The target, a protease inhibitor I42 family protein from Chitinophaga (possibly one domain of it), had the sequence: MDTIVKTIKTGSSVPVILPGMGTAGFQWFHSTENGHCIEIKPYDYTQDSIVRDAGTSNDEVFMITGVLPGHARVTFEQRRVWEKDGQIINTQTFDITVTQ

The starting binder, a 125-residue nanobody, had the sequence: QVQLVETGGGLVQTGGSLRLSCKASGRTFSPIIMGWFRQAPGKERDFVAKINFILDYPTYADSVKGRFTISRDNASNMVYLLMNNLKPEDTAVYYCAALVLPKDPGRPTKLKQYWGQGTQVTVSS

Predicted complex (target, then binder):
Amino acid sequence: MDTIVKTIKTGSSVPVILPGMGTAGFQWFHSTENGHCIEIKPYDYTQDSIVRDAGTSNDEVFMITGVLPGHARVTFEQRRVWEKDGQIINTQTFDITVTQ
Amino acid sequence: QVQLVETGGGLVQTGGSLRLSCKASGRTFSPIIMGWFRQAPGKERDFVAKINFILDYPTYADSVKGRFTISRDNASNMVYLLMNNLKPEDTAVYYCAALVLPKDPGRPTKLKQYWGQGTQVTVSS
């Protein structure tokens, strides 16, 4: 999959909406290189029908917020929750540049 | 504020085609998902199709897969729903919807949902 490149200012956010397969036991996990410049949090969308009602599994939403100027790489990997060495079935990478 | 305006509804015979359009307008916004829902008389509003603007990835309800196609035009802030092989059960008011992150630096990161007023699609036997 192609790496998505985003530039954001400190204090600004970019939403990441990833296709869900939670009914099949899959979840998106993330890891970050140089994570000091960003913050990543799950987004609570229980009242947003566009996100909630799509398909047979709810999409997973994360909010990436710029904290300090810098560059970070975030990798999201979709795998089964109960398998510590489970097969990764999807990967999405973001290159985030945070500016002042 | 974002405004969504649907066009392209109308009356069509079974087996026919229609293309719905949704124009999103407003001061400084970036949609992250846009999509279509429909509501038939006496029924709840049902999901039809959506497109993820970040991943460029469409999702469809099972009842319309293979018949409907959602697409977008970033230059004009337009989203389209091409409806082929229409059936009487597709009769409904079709609503465009958008999920948007408002441009408000340093403020809460709450996504906002906007809806159009709807356009009627009627499929006759």

The site spanned target strands bearing P15, I17, M63 and F94, loops bearing P19, Y43 and D59, and a short helix beginning at I50. The nanobody met it with all three CDR loops and part of its framework. Numbering is sequential along each chain and follows no antibody scheme. All structures and binding effects described here were computed, and none was measured in a laboratory. Each variant was built on, and compared with, the incumbent, the best design up to that point. Mutated positions always belong to the binder.

The first variant changed I to L at position 32 in CDR1, where the isoleucine rested against target P15 and I17. Computed binding was essentially unchanged, and the starting design remained the incumbent. Leucine reached the same residues, suggesting that this nonpolar patch was indifferent to where the side chain branched.

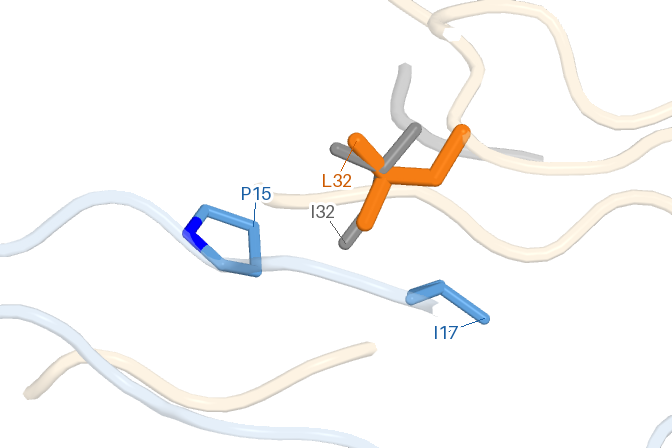
I to L at binder position 32, near target P15 and I17, with the old side chain gray, the new one orange and target residues blue. Each close-up shows one of several predicted models, with close polar atoms joined by dashes; the text counts only contacts that most of the models share.

Next door, I to P at position 33 replaced a side chain in contact with target I17 and I50. The mutation was predicted to impair binding severely and was dropped. No reliable complex emerged. Proline has less reach and lacks a backbone NH, so it may have both loosened the packing and distorted CDR1.

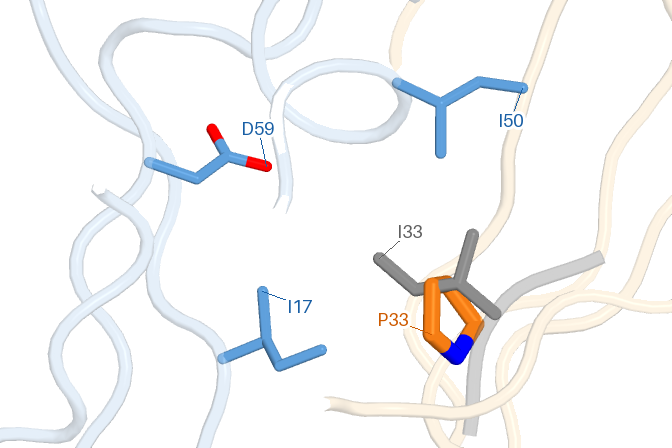
I to P at binder position 33, with target I17, I50 and D59.

In CDR3, T to I at position 109 altered a residue touching target S13 and M63. Computed binding held about level, and the incumbent stayed. Isoleucine kept M63 but not S13, while binder L99 gained target D48 and binder L111 lost target P15. These small exchanges apparently cancelled out.

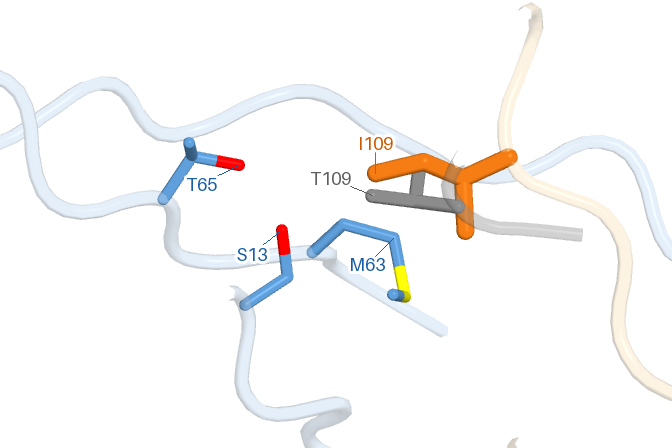
T to I at binder position 109, with target S13, M63 and T65.

Another variant combined N to Y at position 52 in CDR2 with K to Y at position 110 in CDR3. The asparagine hydrogen-bonded to the backbone of target I17, whereas the lysine only grazed target Y43. Computed binding fell sharply, and the pair was discarded. The binder could not be placed with confidence. Loss of the backbone bond was a plausible cause, though this variant could not separate the mutations.

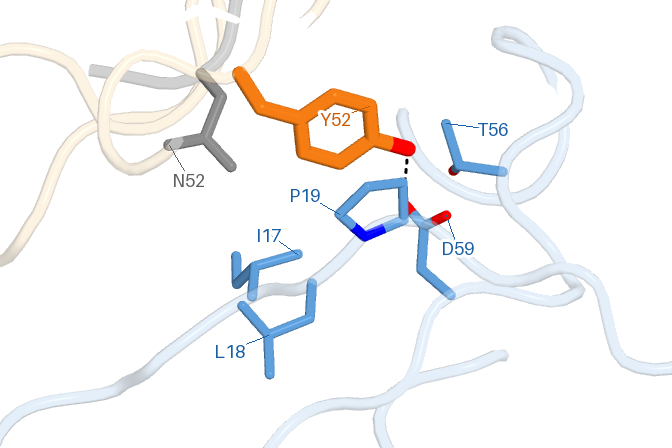
N to Y at binder position 52, with target I17, L18, P19, T56 and D59.

I to Y at position 33 was paired with L to I at position 101 in CDR3. The original residues lay against target I17 and I50, and against target S13, P15 and M63, respectively. Together they were predicted to impair binding greatly, and neither was kept. The binding geometry became uncertain. Tyrosine may have crowded the space between the target's isoleucines, or branching nearer the backbone may have fitted poorly at 101.

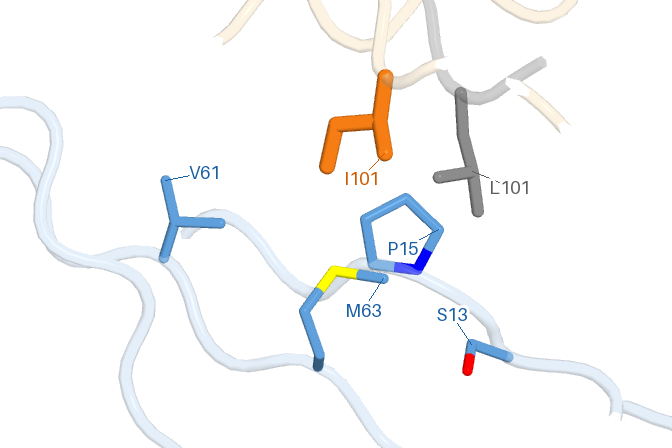
L to I at binder position 101, with target S13, P15, V61 and M63.

L to Y at position 55 in CDR2 came with T to Q at position 109. The leucine touched target L18 and Q92, and the threonine target S13 and M63. Computed binding went down steeply, leaving the incumbent in place. No dependable model of the complex resulted. Both replacements were larger and could have caused crowding, but their shares were unknown.

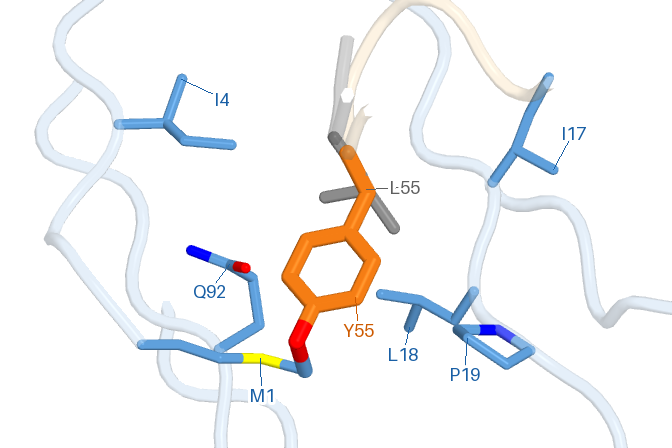
L to Y at binder position 55, with target residues including I4, L18, P19 and Q92.

A single mutation, L to R at position 55, again replaced the leucine beside target L18 and Q92. It was predicted to impair binding and was not retained. The binder's placement was unresolved. Since both tyrosine and arginine appeared in poorer variants, this partly nonpolar spot probably suited a compact aliphatic side chain.

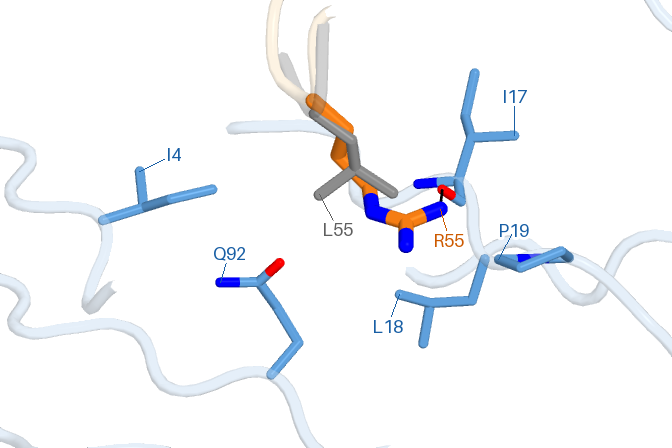
L to R at binder position 55, with target I4, I17, L18, P19 and Q92.

I to N at position 33, the contact with target I17 and I50, was joined by L to V at position 111 in CDR3. That leucine lay against target P15 and Y43 and made a backbone hydrogen bond to Y43. The result was a large drop in computed binding, and the variant was set aside. It gave no trustworthy complex. Both mutations removed nonpolar surface, so either could have weakened the packing.

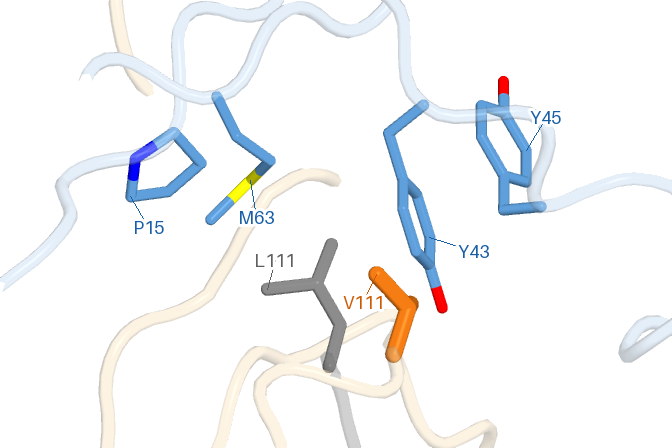
L to V at binder position 111, with target P15, Y43, Y45 and M63.

L to V at position 99 shortened a CDR3 residue that leaned on target I50. Computed binding went down, and the leucine stayed. With no settled geometry to inspect, one could only infer that valine was too short to reach the helix or changed the shape of the loop.

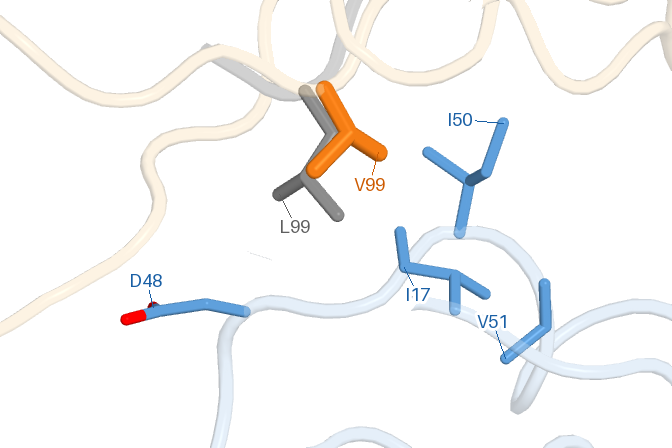
L to V at binder position 99, with target I17, D48, I50 and V51.

T to S at position 59 in CDR2 and P to F at position 105 in CDR3 involved residues with no persistent target contact. The pair was predicted to impair binding and was rejected. The complex was poorly defined, and the original contacts offered no explanation. Removing the proline may have loosened CDR3.

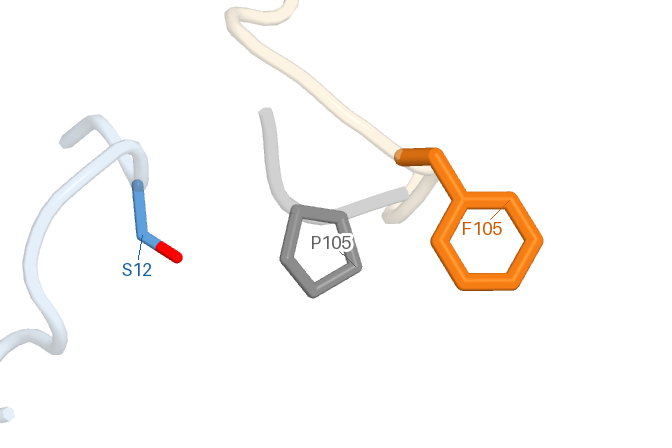
P to F at binder position 105, with target S12.

K to W at position 50 in CDR2 was combined with L to N at position 101. The lysine formed a salt bridge with target D59, and the leucine covered target S13, P15 and M63. Computed binding dropped a long way, so neither was carried forward. No credible arrangement was found. Tryptophan could not pair with the carboxylate, and asparagine was a polar substitute on a largely nonpolar patch, so either might have been responsible.

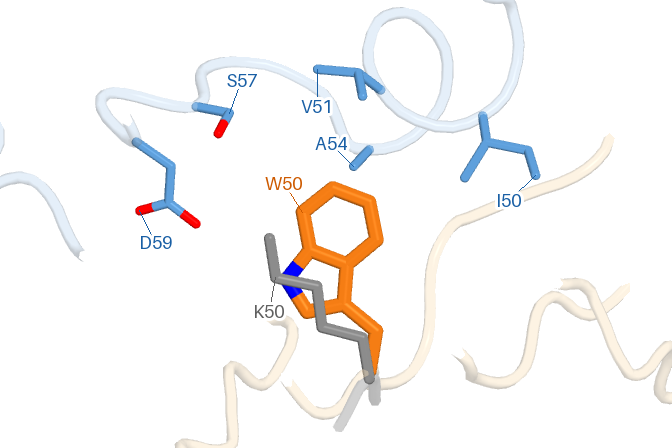
K to W at binder position 50, with target I50, V51, A54, S57 and D59.

K to Y at position 50, again replacing the partner of target D59, accompanied I to F at position 54 in CDR2, where isoleucine touched target F94. This combination was predicted to impair binding heavily and was abandoned. The binder again lacked a clear placement. Both variants without the lysine had fared badly, consistent with an important salt bridge, although each carried a second mutation.

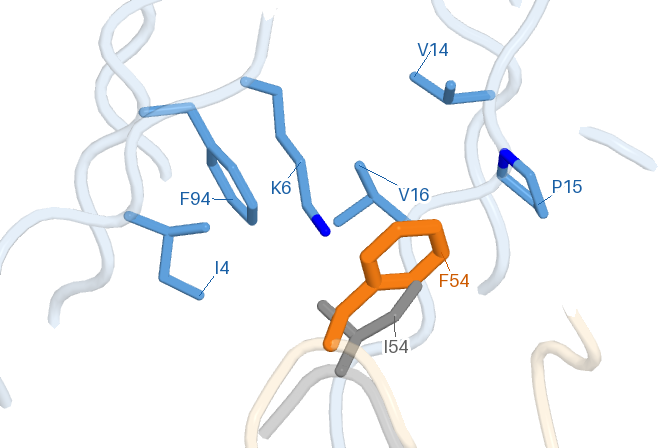
I to F at binder position 54, with target residues including I4, K6, P15 and F94.

I to Q at position 32 was tested with Y to I at position 57 in CDR2. The isoleucine contacted target P15 and I17, and the tyrosine lay against target P19. Computed binding declined greatly, and the incumbent was unchanged. The modelled complex was unreliable. Aromatic rings pack well against proline, so losing the tyrosine may have mattered, but the glutamine's part could not be separated.

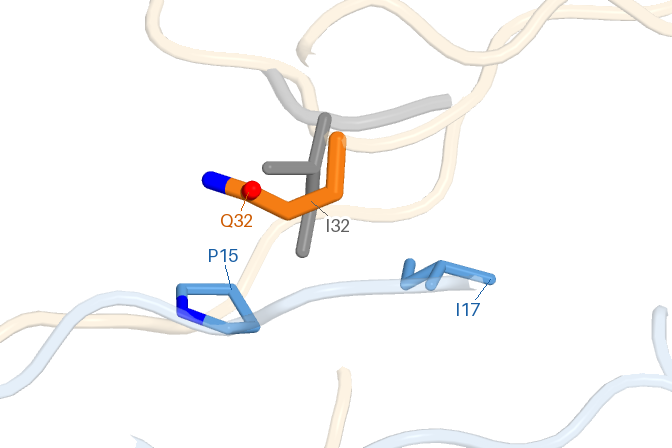
I to Q at binder position 32, with target P15 and I17.

N to Y at position 52 was then made alone, replacing the hydrogen-bond partner of the target I17 backbone. It was predicted to impair binding and was not adopted. Once more the geometry was uncertain. The mutation was thus harmful by itself, though less so than with Y110, probably because a bulky ring could not reproduce asparagine's short-range bond.

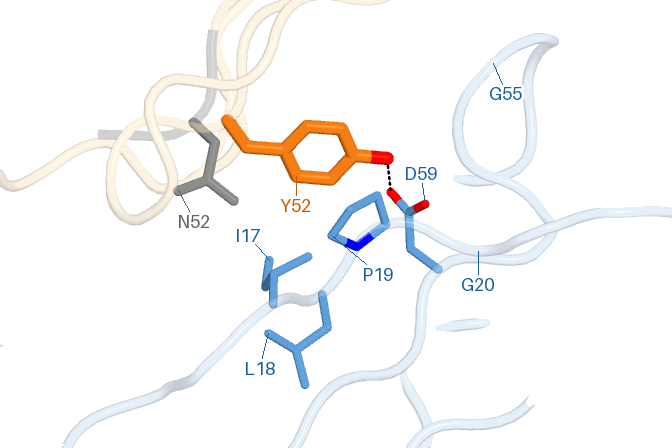
N to Y at binder position 52, with target residues including I17, P19, G55 and D59.

I to D at position 54 put a carboxylate in place of the side chain touching target F94. Computed binding went up substantially, and this variant became the incumbent. The aspartate formed a salt bridge with target K6, while the F94 contact disappeared and binder L55 lost target L18. The charge pair evidently outweighed the lost packing. It used a nearby lysine that neither isoleucine nor the earlier phenylalanine could have complemented in charge.

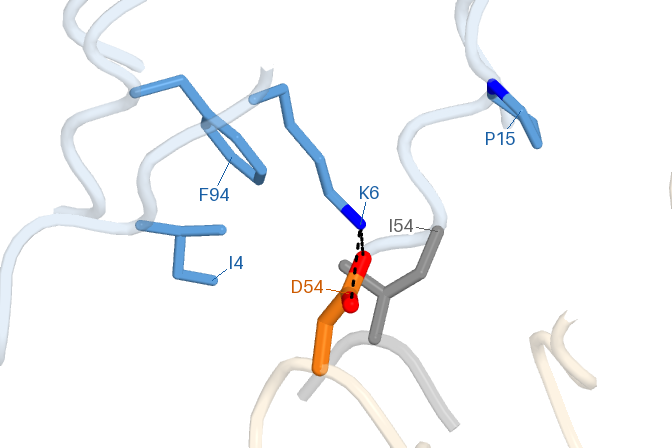
I to D at binder position 54, with target I4, K6, P15 and F94.

With D54 in place, L to F at position 101 was combined with L to D at position 111. In the incumbent both leucines touched target P15 and M63, with L101 also reaching S13 and L111 contacting and backbone-bonding to Y43. The pair was predicted to impair binding and was dropped. The binder shifted on the target. F101 kept P15 and M63, but D111 lost all the leucine's contacts and merely brushed target D48. A carboxylate probably suited neither the nonpolar patch nor that acidic neighbour, although F101 may have contributed.

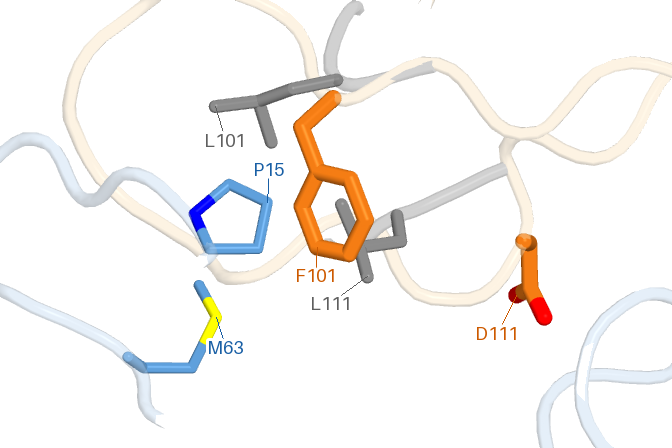
L to D at binder position 111 and L to F at 101, with target P15 and M63 and the old binder superimposed on the new pose.

Also on the D54 background, I to Q at position 32 was paired with Q to D at position 113 in CDR3. The isoleucine touched target P15 and I17, while Q113 lay against target I50 and hydrogen-bonded to the V51 backbone. The variant was predicted to improve binding and became the incumbent. Q32 kept the isoleucine's contacts. D113 nestled against target S49 and V51, hydrogen-bonding to S49 and to the backbone of I50 and V51. Binder I33 gained target V51, and framework F37 and F47 gained target A54, while binder K50, L99 and L111 lost target T56, I50 and M63, respectively.

Aspartate suits the exposed NH groups at the start of a helix, which could explain the gain, but neither mutation was tested alone. The tolerance of Q32 also pointed to position 57 as the earlier problem, although the backgrounds differed.

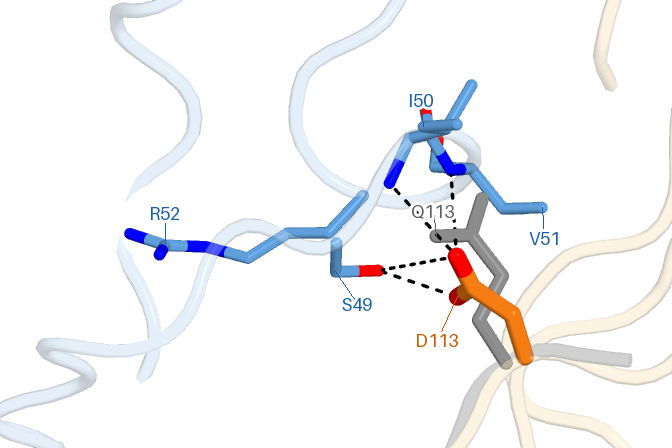
Q to D at binder position 113, with target S49, I50, V51 and R52.

This variant, carrying Q32, D54 and D113, was the best overall. Its interface was modelled with confidence, and its computed binding was far above that of the starting design.

Its sequence was: QVQLVETGGGLVQTGGSLRLSCKASGRTFSPQIMGWFRQAPGKERDFVAKINFDLDYPTYADSVKGRFTISRDNASNMVYLLMNNLKPEDTAVYYCAALVLPKDPGRPTKLKDYWGQGTQVTVSS

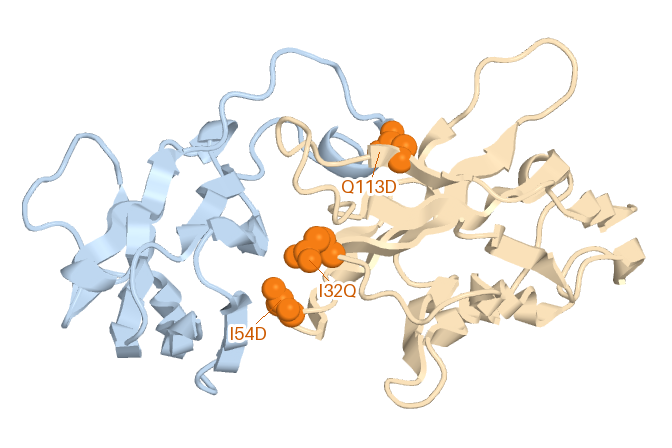
The whole final complex, with the target pale blue, the binder pale orange and side chains that differ from the start as orange spheres.

For this target, the predictions favored a nonpolar contact surface with well-placed polar anchors. The clearest gain came from an acidic residue at binder position 54, facing target K6. The favored design also had aspartate at 113 against the start of the target helix, lysine at 50 opposite target D59, and asparagine at 52 bonded to the target I17 backbone. Its packing came from binder I33 and L99 against target I17 and the helix, L101 and L111 around target P15, M63 and Y43, and L55 and Y57 at target P19, with framework F37, F47 and W115 covering the helix region. Positions 32 and 109 tolerated some variation. Single mutations argued against proline at 33, tyrosine at 52, arginine at 55 and valine at 99. Less directly, paired mutations argued against aromatics at 50, polar residues at 33, 101 or 111, and removal of the ring at 57.